# Substitutions in an antibody Fv against an integrase family protein

The starting design is an antibody Fv that lies across a largely helical patch, and the adjoining loops, of an integrase family protein from Pseudomonadota. None of these binders has been made or assayed: structures and binding effects are all predictions.

Target sequence: MKTLSHSLEDYLALRRALGFKMNDAQRLLSRFLVFLEQQGSAHITSELALQWATQSPTTSPAEGARRLTLVRGFARFRAAIDPQTQIPAIGLLSARPPSVSG

Starting design: VH: QVQLQQSGPGLVKPSQTLSLTCGISGDSISSNKAIWNWLRQSPSRGLEWLGRTYYSSSWQNDYAVSMKSRITINPDTSRNQFSLQLNSVTPEDTAVYYCARRGRYGNSGGEKLSEVWGRGTLVTVSS VL: QSVLTQPPSASGTPGQRVTISCSGSSSSVGLGGVNWYQQVPGKPPKLLIYYMNKRASGVSDRFSGSKSGTSASLAISGLQSEDEADYYCEAYDIKKDVRVFGGGTKLTVL

Predicted structure:
Amino acid sequence: MKTLSHSLEDYLALRRALGFKMNDAQRLLSRFLVFLEQQGSAHITSELALQWATQSPTTSPAEGARRLTLVRGFARFRAAIDPQTQIPAIGLLSARPPSVSG
Amino acid sequence: QVQLQQSGPGLVKPSQTLSLTCGISGDSISSNKAIWNWLRQSPSRGLEWLGRTYYSSSWQNDYAVSMKSRITINPDTSRNQFSLQLNSVTPEDTAVYYCARRGRYGNSGGEKLSEVWGRGTLVTVSS
Amino acid sequence: QSVLTQPPSASGTPGQRVTISCSGSSSSVGLGGVNWYQQVPGKPPKLLIYYMNKRASGVSDRFSGSKSGTSASLAISGLQSEDEADYYCEAYDIKKDVRVFGGGTKLTVL
């Protein structure tokens, strides 16, 4: 099975052939793949996507949601060859329970 | 507390196979919180990552590109250990070999990553 | 040879702040995921910093990490004689799908 990094190259090539620039997507999704490697995961999961999208204290909720949208697009592409792919649900960030109890 | 016990011969002849074993106490080789690594260190090459094995939905192996043709790392769940085999060795493979457990990042709750190394095994490749 | 570049040596006096650099590529250090190790002679390496700037368990807050472009830095504040050791950076290279180390920096405390 093709690695995640090779799948990302193919995904970006497809999107660019359709007329999308994808420069920001390439940068952010490459960082996501480095995060997955450091977590020891060969598969995209919704939990790791959420952790990555919200890991920095300087990441606004809007930037977190944007990061998850980028992962979702790539995950849909990756799912064609990797049946263990989890596609982050729309609204995953807003559905996250509070981490601090009252 | 996790401890790693390395074993294997310290002298190997050129063209033969180097074989080392890393026994694990205080954790399971199948733990979903662990990544099991082999590394080596020599004066001429410095510190080199050789490869790793870990369980993520299935057993995963990642090998350094320079080593792919000669290296095998295998988990042994029945003995709670993992092994290194390096084929067709030359004197340039002389090094101290380390096994190491790297913890995976915590999810929630703020756990810091930890890493445990074996003591190292000097392997000399010489006729 | 290592694919990450570190100065071969660095020095400082007790109490000083020292930094050690690690240069890589846009596919390695440039993407983050940089780890730092300390190695005291005769012992295996010890993880200090992971993922650019996070301290490993039991590591003093005198150690910090940062990244700018394709260069990472380890900073040691309040230098102590016990900090005399070799220091290595490590990064994952997404293009090569491998983990790589720097050549190491020998820190001397004068």

Numbering is sequential along each chain. Binder residues are marked VH or VL; unmarked residues belong to the target.

VL covers the helical stretch from Ser30 to Glu37 and reaches Ser5 and Gln55. VH meets Gln39, Gly40, Ala42, Glu47 and Gln84, and both chains converge on Glu37. Each round modifies the reference, the best design so far, and is compared with it.

## Round 1

VL Tyr51 in CDR-L2 rests against Phe35 and hydrogen-bonds to Gln55, while VL Tyr92 in CDR-L3 lies against Glu37. Is the VL Tyr51Leu/VL Tyr92Arg variant predicted to bind more tightly than the reference?

No, far less tightly. No reliable binding arrangement emerges. Losing two aromatic rings may remove too much contact surface, though their separate effects are unknown.

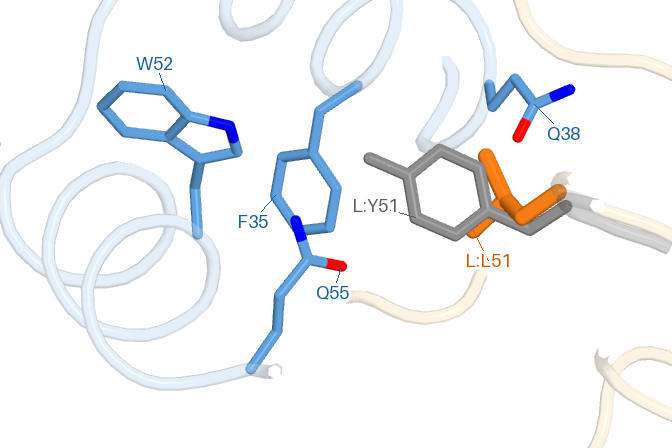
VL Tyr51Leu, overlaid on the earlier pose near Phe35 and Gln55, with the old side chain gray, the new one orange and target residues blue. Each close-up shows one of several predicted models, with close polar atoms joined by dashes; the text goes by what most predictions agree on, which may be fewer bonds.

## Round 2

VH Ser57 in CDR-H2 hydrogen-bonds to Gln84, and VL Gly33 in CDR-L1 grazes Val34 and Gln38. What does VH Ser57Gly/VL Gly33Leu do to the modelled interaction?

It loosens it. The leucine contacts Val34, Phe35 and Gln38, and its backbone bonds to Gln38, but the Gln84 bond disappears and VL Ile94 leaves Ser5. The lost hydroxyl, the added bulk or both could be responsible.

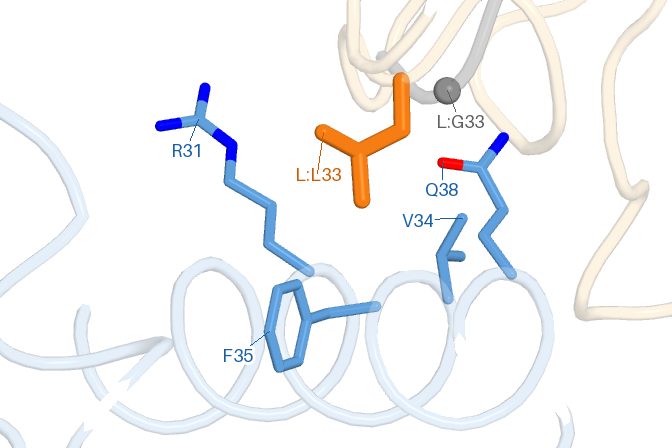
VL Gly33Leu beside Val34, Phe35 and Gln38.

## Round 3

VH Gln60 in CDR-H2 touches Ala42. VH Tyr105 in CDR-H3 leans on Gln39 and bonds to it through its backbone. Is VH Gln60Gly/VH Tyr105Phe likely to harm binding?

No, it is likely neutral. The glycine has no lasting contact and the phenylalanine only skims Gln39, while VL Asp97 gains a hydrogen bond to Thr3. The lost contacts seem minor or compensated, and the reference stays.

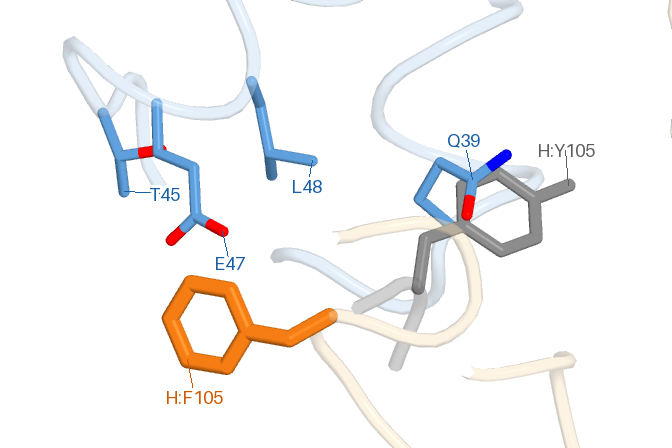
VH Tyr105Phe near Gln39 and Glu47, with the old binder overlaid on the new pose.

## Round 4

VL Tyr92Gln replaces the ring beside Glu37 with an amide. Would you agree that this variant is a better predicted binder?

Disagree; it is predicted to bind far worse, and its placement on the target becomes uncertain. A flexible, polar side chain probably cannot supply the broad, rigid surface of tyrosine.

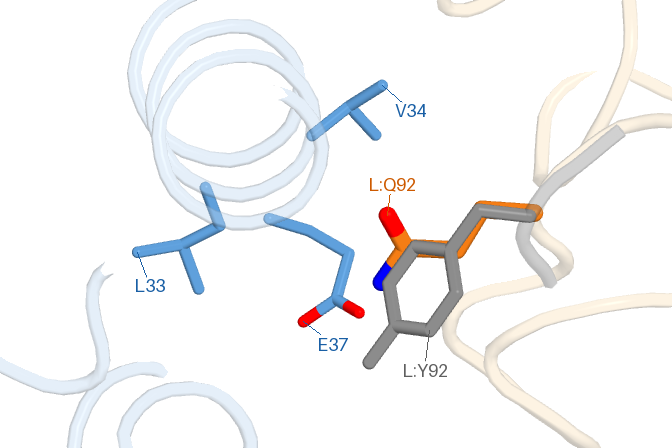
VL Tyr92Gln with Leu33, Val34 and Glu37.

## Round 5

VH Ile35 in CDR-H1 covers Gly40, and VL Tyr92 sits against Glu37. Is VH Ile35Thr/VL Tyr92Leu expected to bind more tightly?

No, less tightly. The leucine touches Val34 and Glu37, but the threonine loses hold of Gly40, and VL Ile94 trades Ser5 for Val34. Both new side chains are smaller and may fill the interface less well.

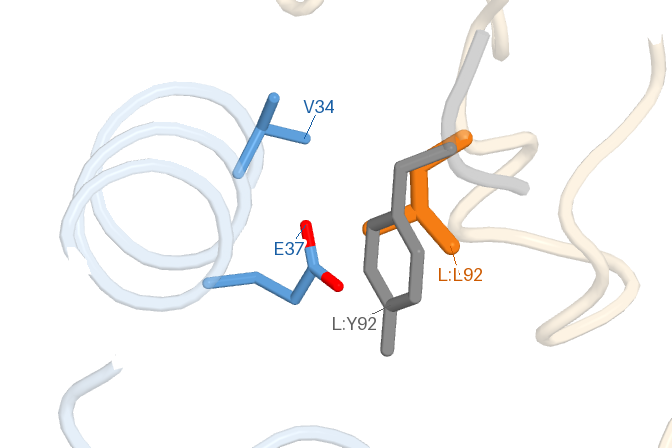
VL Tyr92Leu beside Val34 and Glu37.

## Round 6

VL Val34 in CDR-L1 has no persistent target contact, whereas VL Arg99 in CDR-L3 forms a salt bridge with Glu37. What does VL Val34Met/VL Arg99Met do to the predicted interaction?

It loosens it greatly, leaving no dependable model of the complex. Neutral methionine cannot form the salt bridge, a plausible cause, although added bulk at VL 34 may contribute.

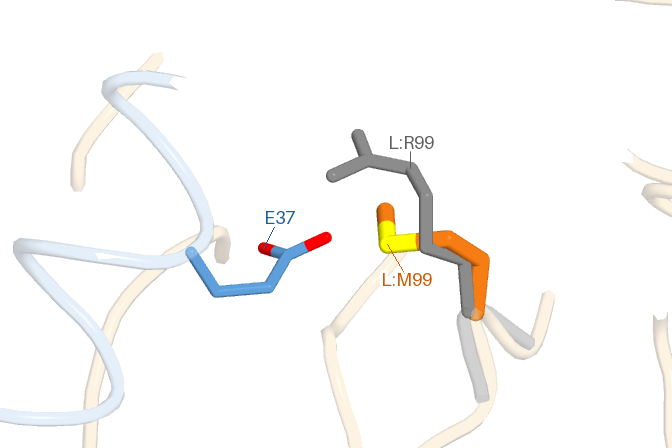
VL Arg99Met near Glu37, with the variant overlaid on the earlier pose.

## Round 7

VH Arg52 in CDR-H2 makes the other salt bridge to Glu37, and VL Tyr51 engages Phe35 and Gln55. Is VH Arg52Lys/VL Tyr51Phe likely to be harmful to binding?

No, it is likely neutral, and the reference stays. Lysine keeps the salt bridge. Phenylalanine gives up the Gln55 bond but lies against Phe35 and Gln38. Preserving the charge and the ring appears sufficient here.

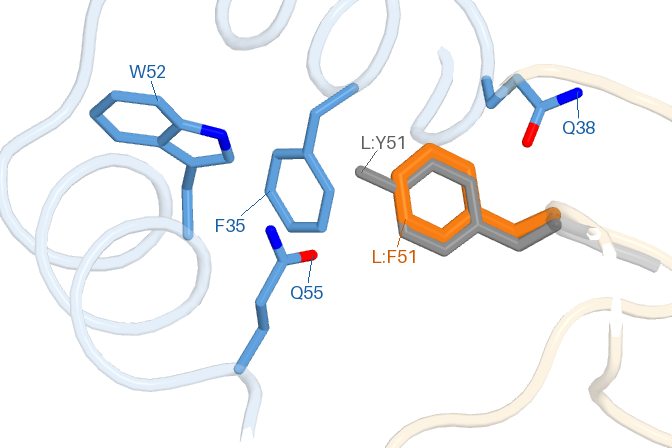
VL Tyr51Phe among Phe35, Gln38, Trp52 and Gln55.

## Round 8

VH Arg52Glu reverses the charge of a residue paired with Glu37. Would you agree that predicted binding improves?

Disagree; predicted binding is far worse, with no trustworthy pose. Two carboxylates would repel where opposite charges attracted. Alongside the tolerated lysine, this suggests that VH 52 needs a positive charge.

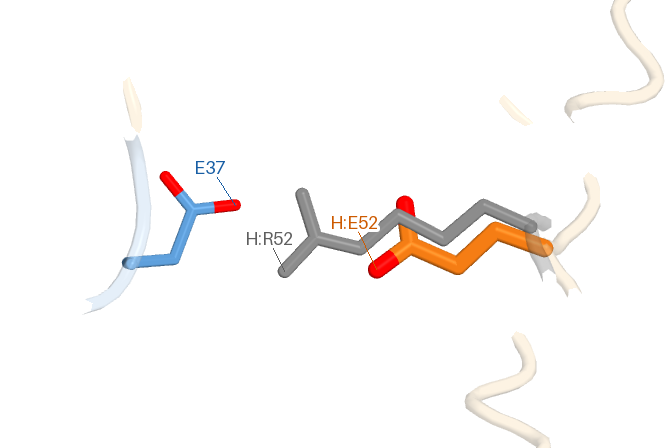
VH Arg52Glu near Glu37, with the variant overlaid on the earlier pose.

## Round 9

VH Arg52 pairs with Glu37, and VL Tyr92 presses against the same residue. Is VH Arg52Ala/VL Tyr92Leu predicted to bind more tightly?

No, far less tightly, and the binder cannot be placed with confidence. Round 5 retained a pose with the same leucine, so losing the salt bridge probably adds to the damage.

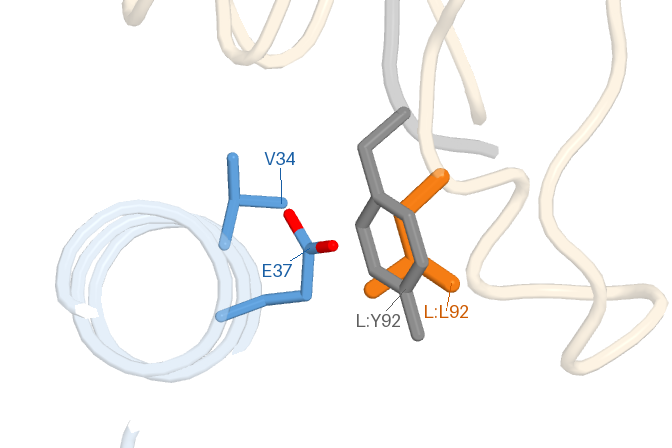
VL Tyr92Leu with Val34 and Glu37.

## Round 10

VL Arg99Asn puts a short amide in place of an arginine bridged to Glu37. What does it do to the computed interaction?

It loosens it greatly, and no convincing arrangement remains. This lone substitution shows that VL Arg99 matters in the model, presumably for its charge, its reach or both.

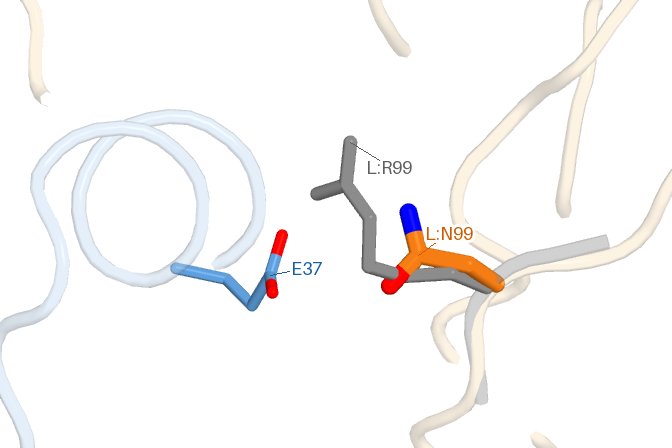
VL Arg99Asn with Glu37.

## Round 11

VH Asn107 in CDR-H3 hydrogen-bonds to Glu47, and VL Asp97 in CDR-L3 to Ser5. Is VH Asn107Gly/VL Asp97Glu likely to harm binding?

No, it is likely beneficial, and this variant becomes the reference. The glycine merely brushes Glu47 and Gln51. The glutamate lies against Thr3 and hydrogen-bonds to it, while VL Ile94 exchanges its packing against Ser5 for a backbone bond. Glutamate's extra reach may suit the target's N-terminus, or glycine may relax CDR-H3; neither is tested alone.

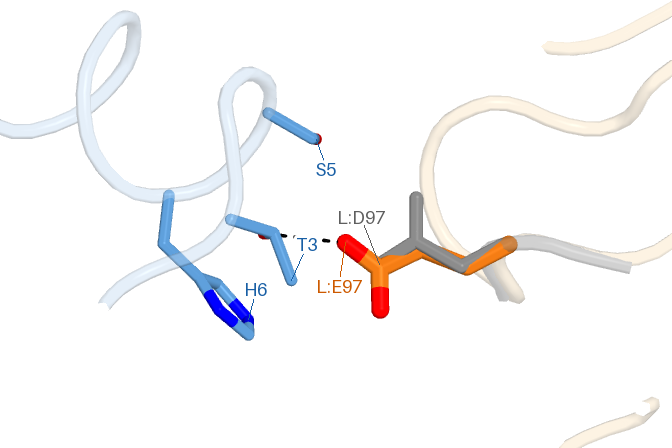
VL Asp97Glu beside Thr3, Ser5 and His6.

## Round 12

VL Ile94 in CDR-L3 contacts Ser30 and Leu33, with its backbone bonded to Ser5. Would you agree that VL Ile94Leu makes a better predicted binder?

Agree, it is predicted to bind better and is carried forward as the reference. Leucine keeps those contacts and also nestles against Ser5. Branching one carbon farther from the backbone probably fits this site more closely, with no change in size.

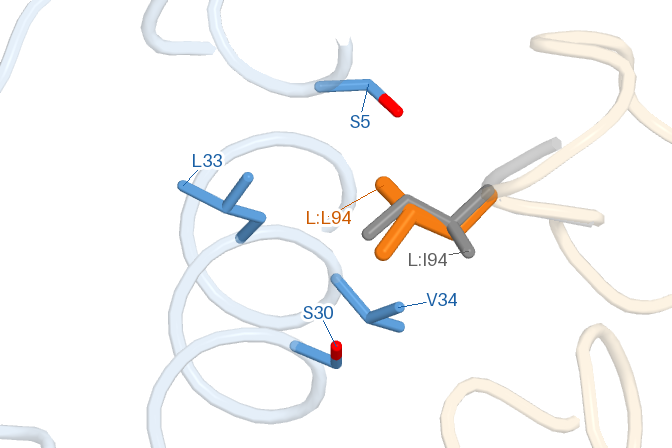
VL Ile94Leu among Ser5, Ser30, Leu33 and Val34.

## Round 13

VL Tyr92 still lies against Glu37. Is VL Tyr92Leu, on its own, expected to bind more tightly than the reference?

No, far less tightly. Leucine still touches Glu37, and VL Tyr51 gains contacts with Arg31, Val34 and Trp52. However, VH loses hydrogen bonds to Gln84 and Gly40 and its packing against Gln39. These distant changes suggest that the tyrosine helps orient the whole Fv.

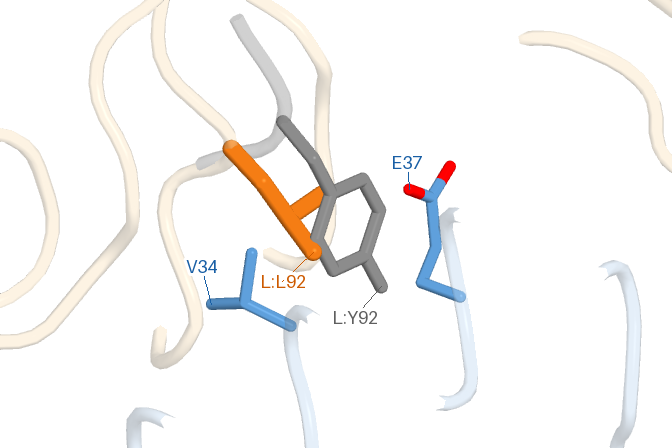
VL Tyr92Leu next to Val34 and Glu37.

## Round 14

VH Ser108 in CDR-H3 only just reaches Glu47, and VL Lys54 in CDR-L2 is similarly marginal at Gln55. What does VH Ser108Asp/VL Lys54Arg do to the predicted interaction?

Nothing notable; it holds, and the reference stays. The arginine hydrogen-bonds to Gln55, while the aspartate makes no stable contact. A bond at the rim may be worth little, or an acid near Glu47 may offset it.

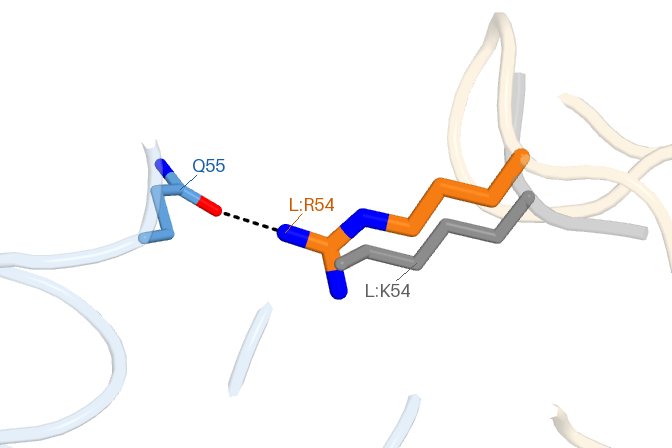
VL Lys54Arg beside Gln55.

## Round 15

VH Ser56 in CDR-H2 grazes His43 and Gln84. In the current reference, VL Arg99 has only slight contact with Glu37. Is VH Ser56Thr/VL Arg99Met likely to harm binding?

Yes, it is likely very harmful. Neither new residue stays in touch with the target, though VL Tyr92 gains Val34. These small contact changes do not explain so large a drop. Rounds 6 and 10 point toward the arginine, whose charge may matter without a close salt bridge, but the threonine cannot be excluded.

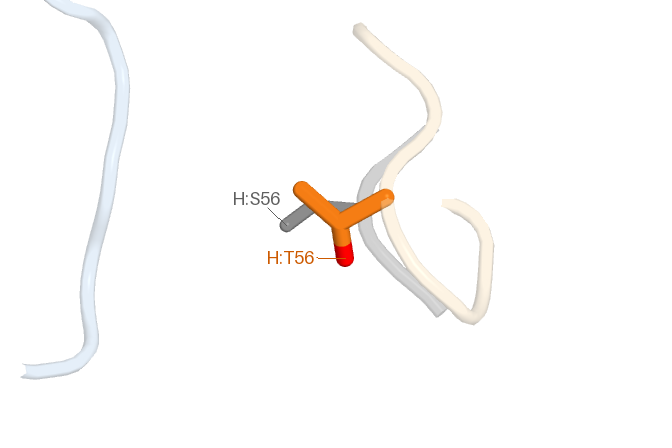
VH Ser56Thr, with the old binder overlaid on the new pose and no target residue close enough to be drawn.

## The resulting design

The best design comes from round 12 and carries VH Asn107Gly/VL Ile94Leu/VL Asp97Glu. It is predicted to bind far better than the starting design, with a confidently modelled interface.

Final sequence: VH: QVQLQQSGPGLVKPSQTLSLTCGISGDSISSNKAIWNWLRQSPSRGLEWLGRTYYSSSWQNDYAVSMKSRITINPDTSRNQFSLQLNSVTPEDTAVYYCARRGRYGGSGGEKLSEVWGRGTLVTVSS VL: QSVLTQPPSASGTPGQRVTISCSGSSSSVGLGGVNWYQQVPGKPPKLLIYYMNKRASGVSDRFSGSKSGTSASLAISGLQSEDEADYYCEAYDLKKEVRVFGGGTKLTVL

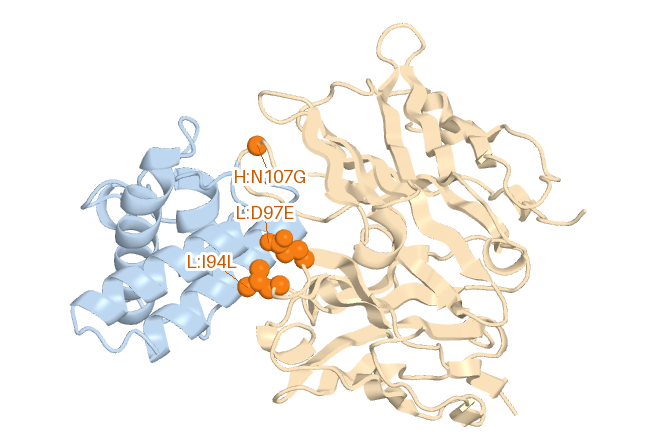
The whole final complex, with the target pale blue, the binder pale orange and side chains that differ from the start as orange spheres.

## What this target wants

The predictions favor a binder organized around Glu37, with a positive side chain at VH 52, tyrosine at VL 92 and arginine at VL 99. Near the target's N-terminus, they favor leucine at VL 94 against Ser5, Ser30 and Leu33. Glutamate at VL 97, reaching Thr3, is favored together with glycine at VH 107.

An aromatic ring at VL 51 suits Phe35, and its hydroxyl appears dispensable. VH Ile35 over Gly40 and VH Ser57 bonded to Gln84 are prudent to keep, although each is changed only in a pair.

The predictions argue against an acid at VH 52, neutral replacements for either arginine near Glu37, and the nonaromatic residues tried at VL 92. Extra contacts alone are a poor guide, since several variants gain them without improving predicted binding.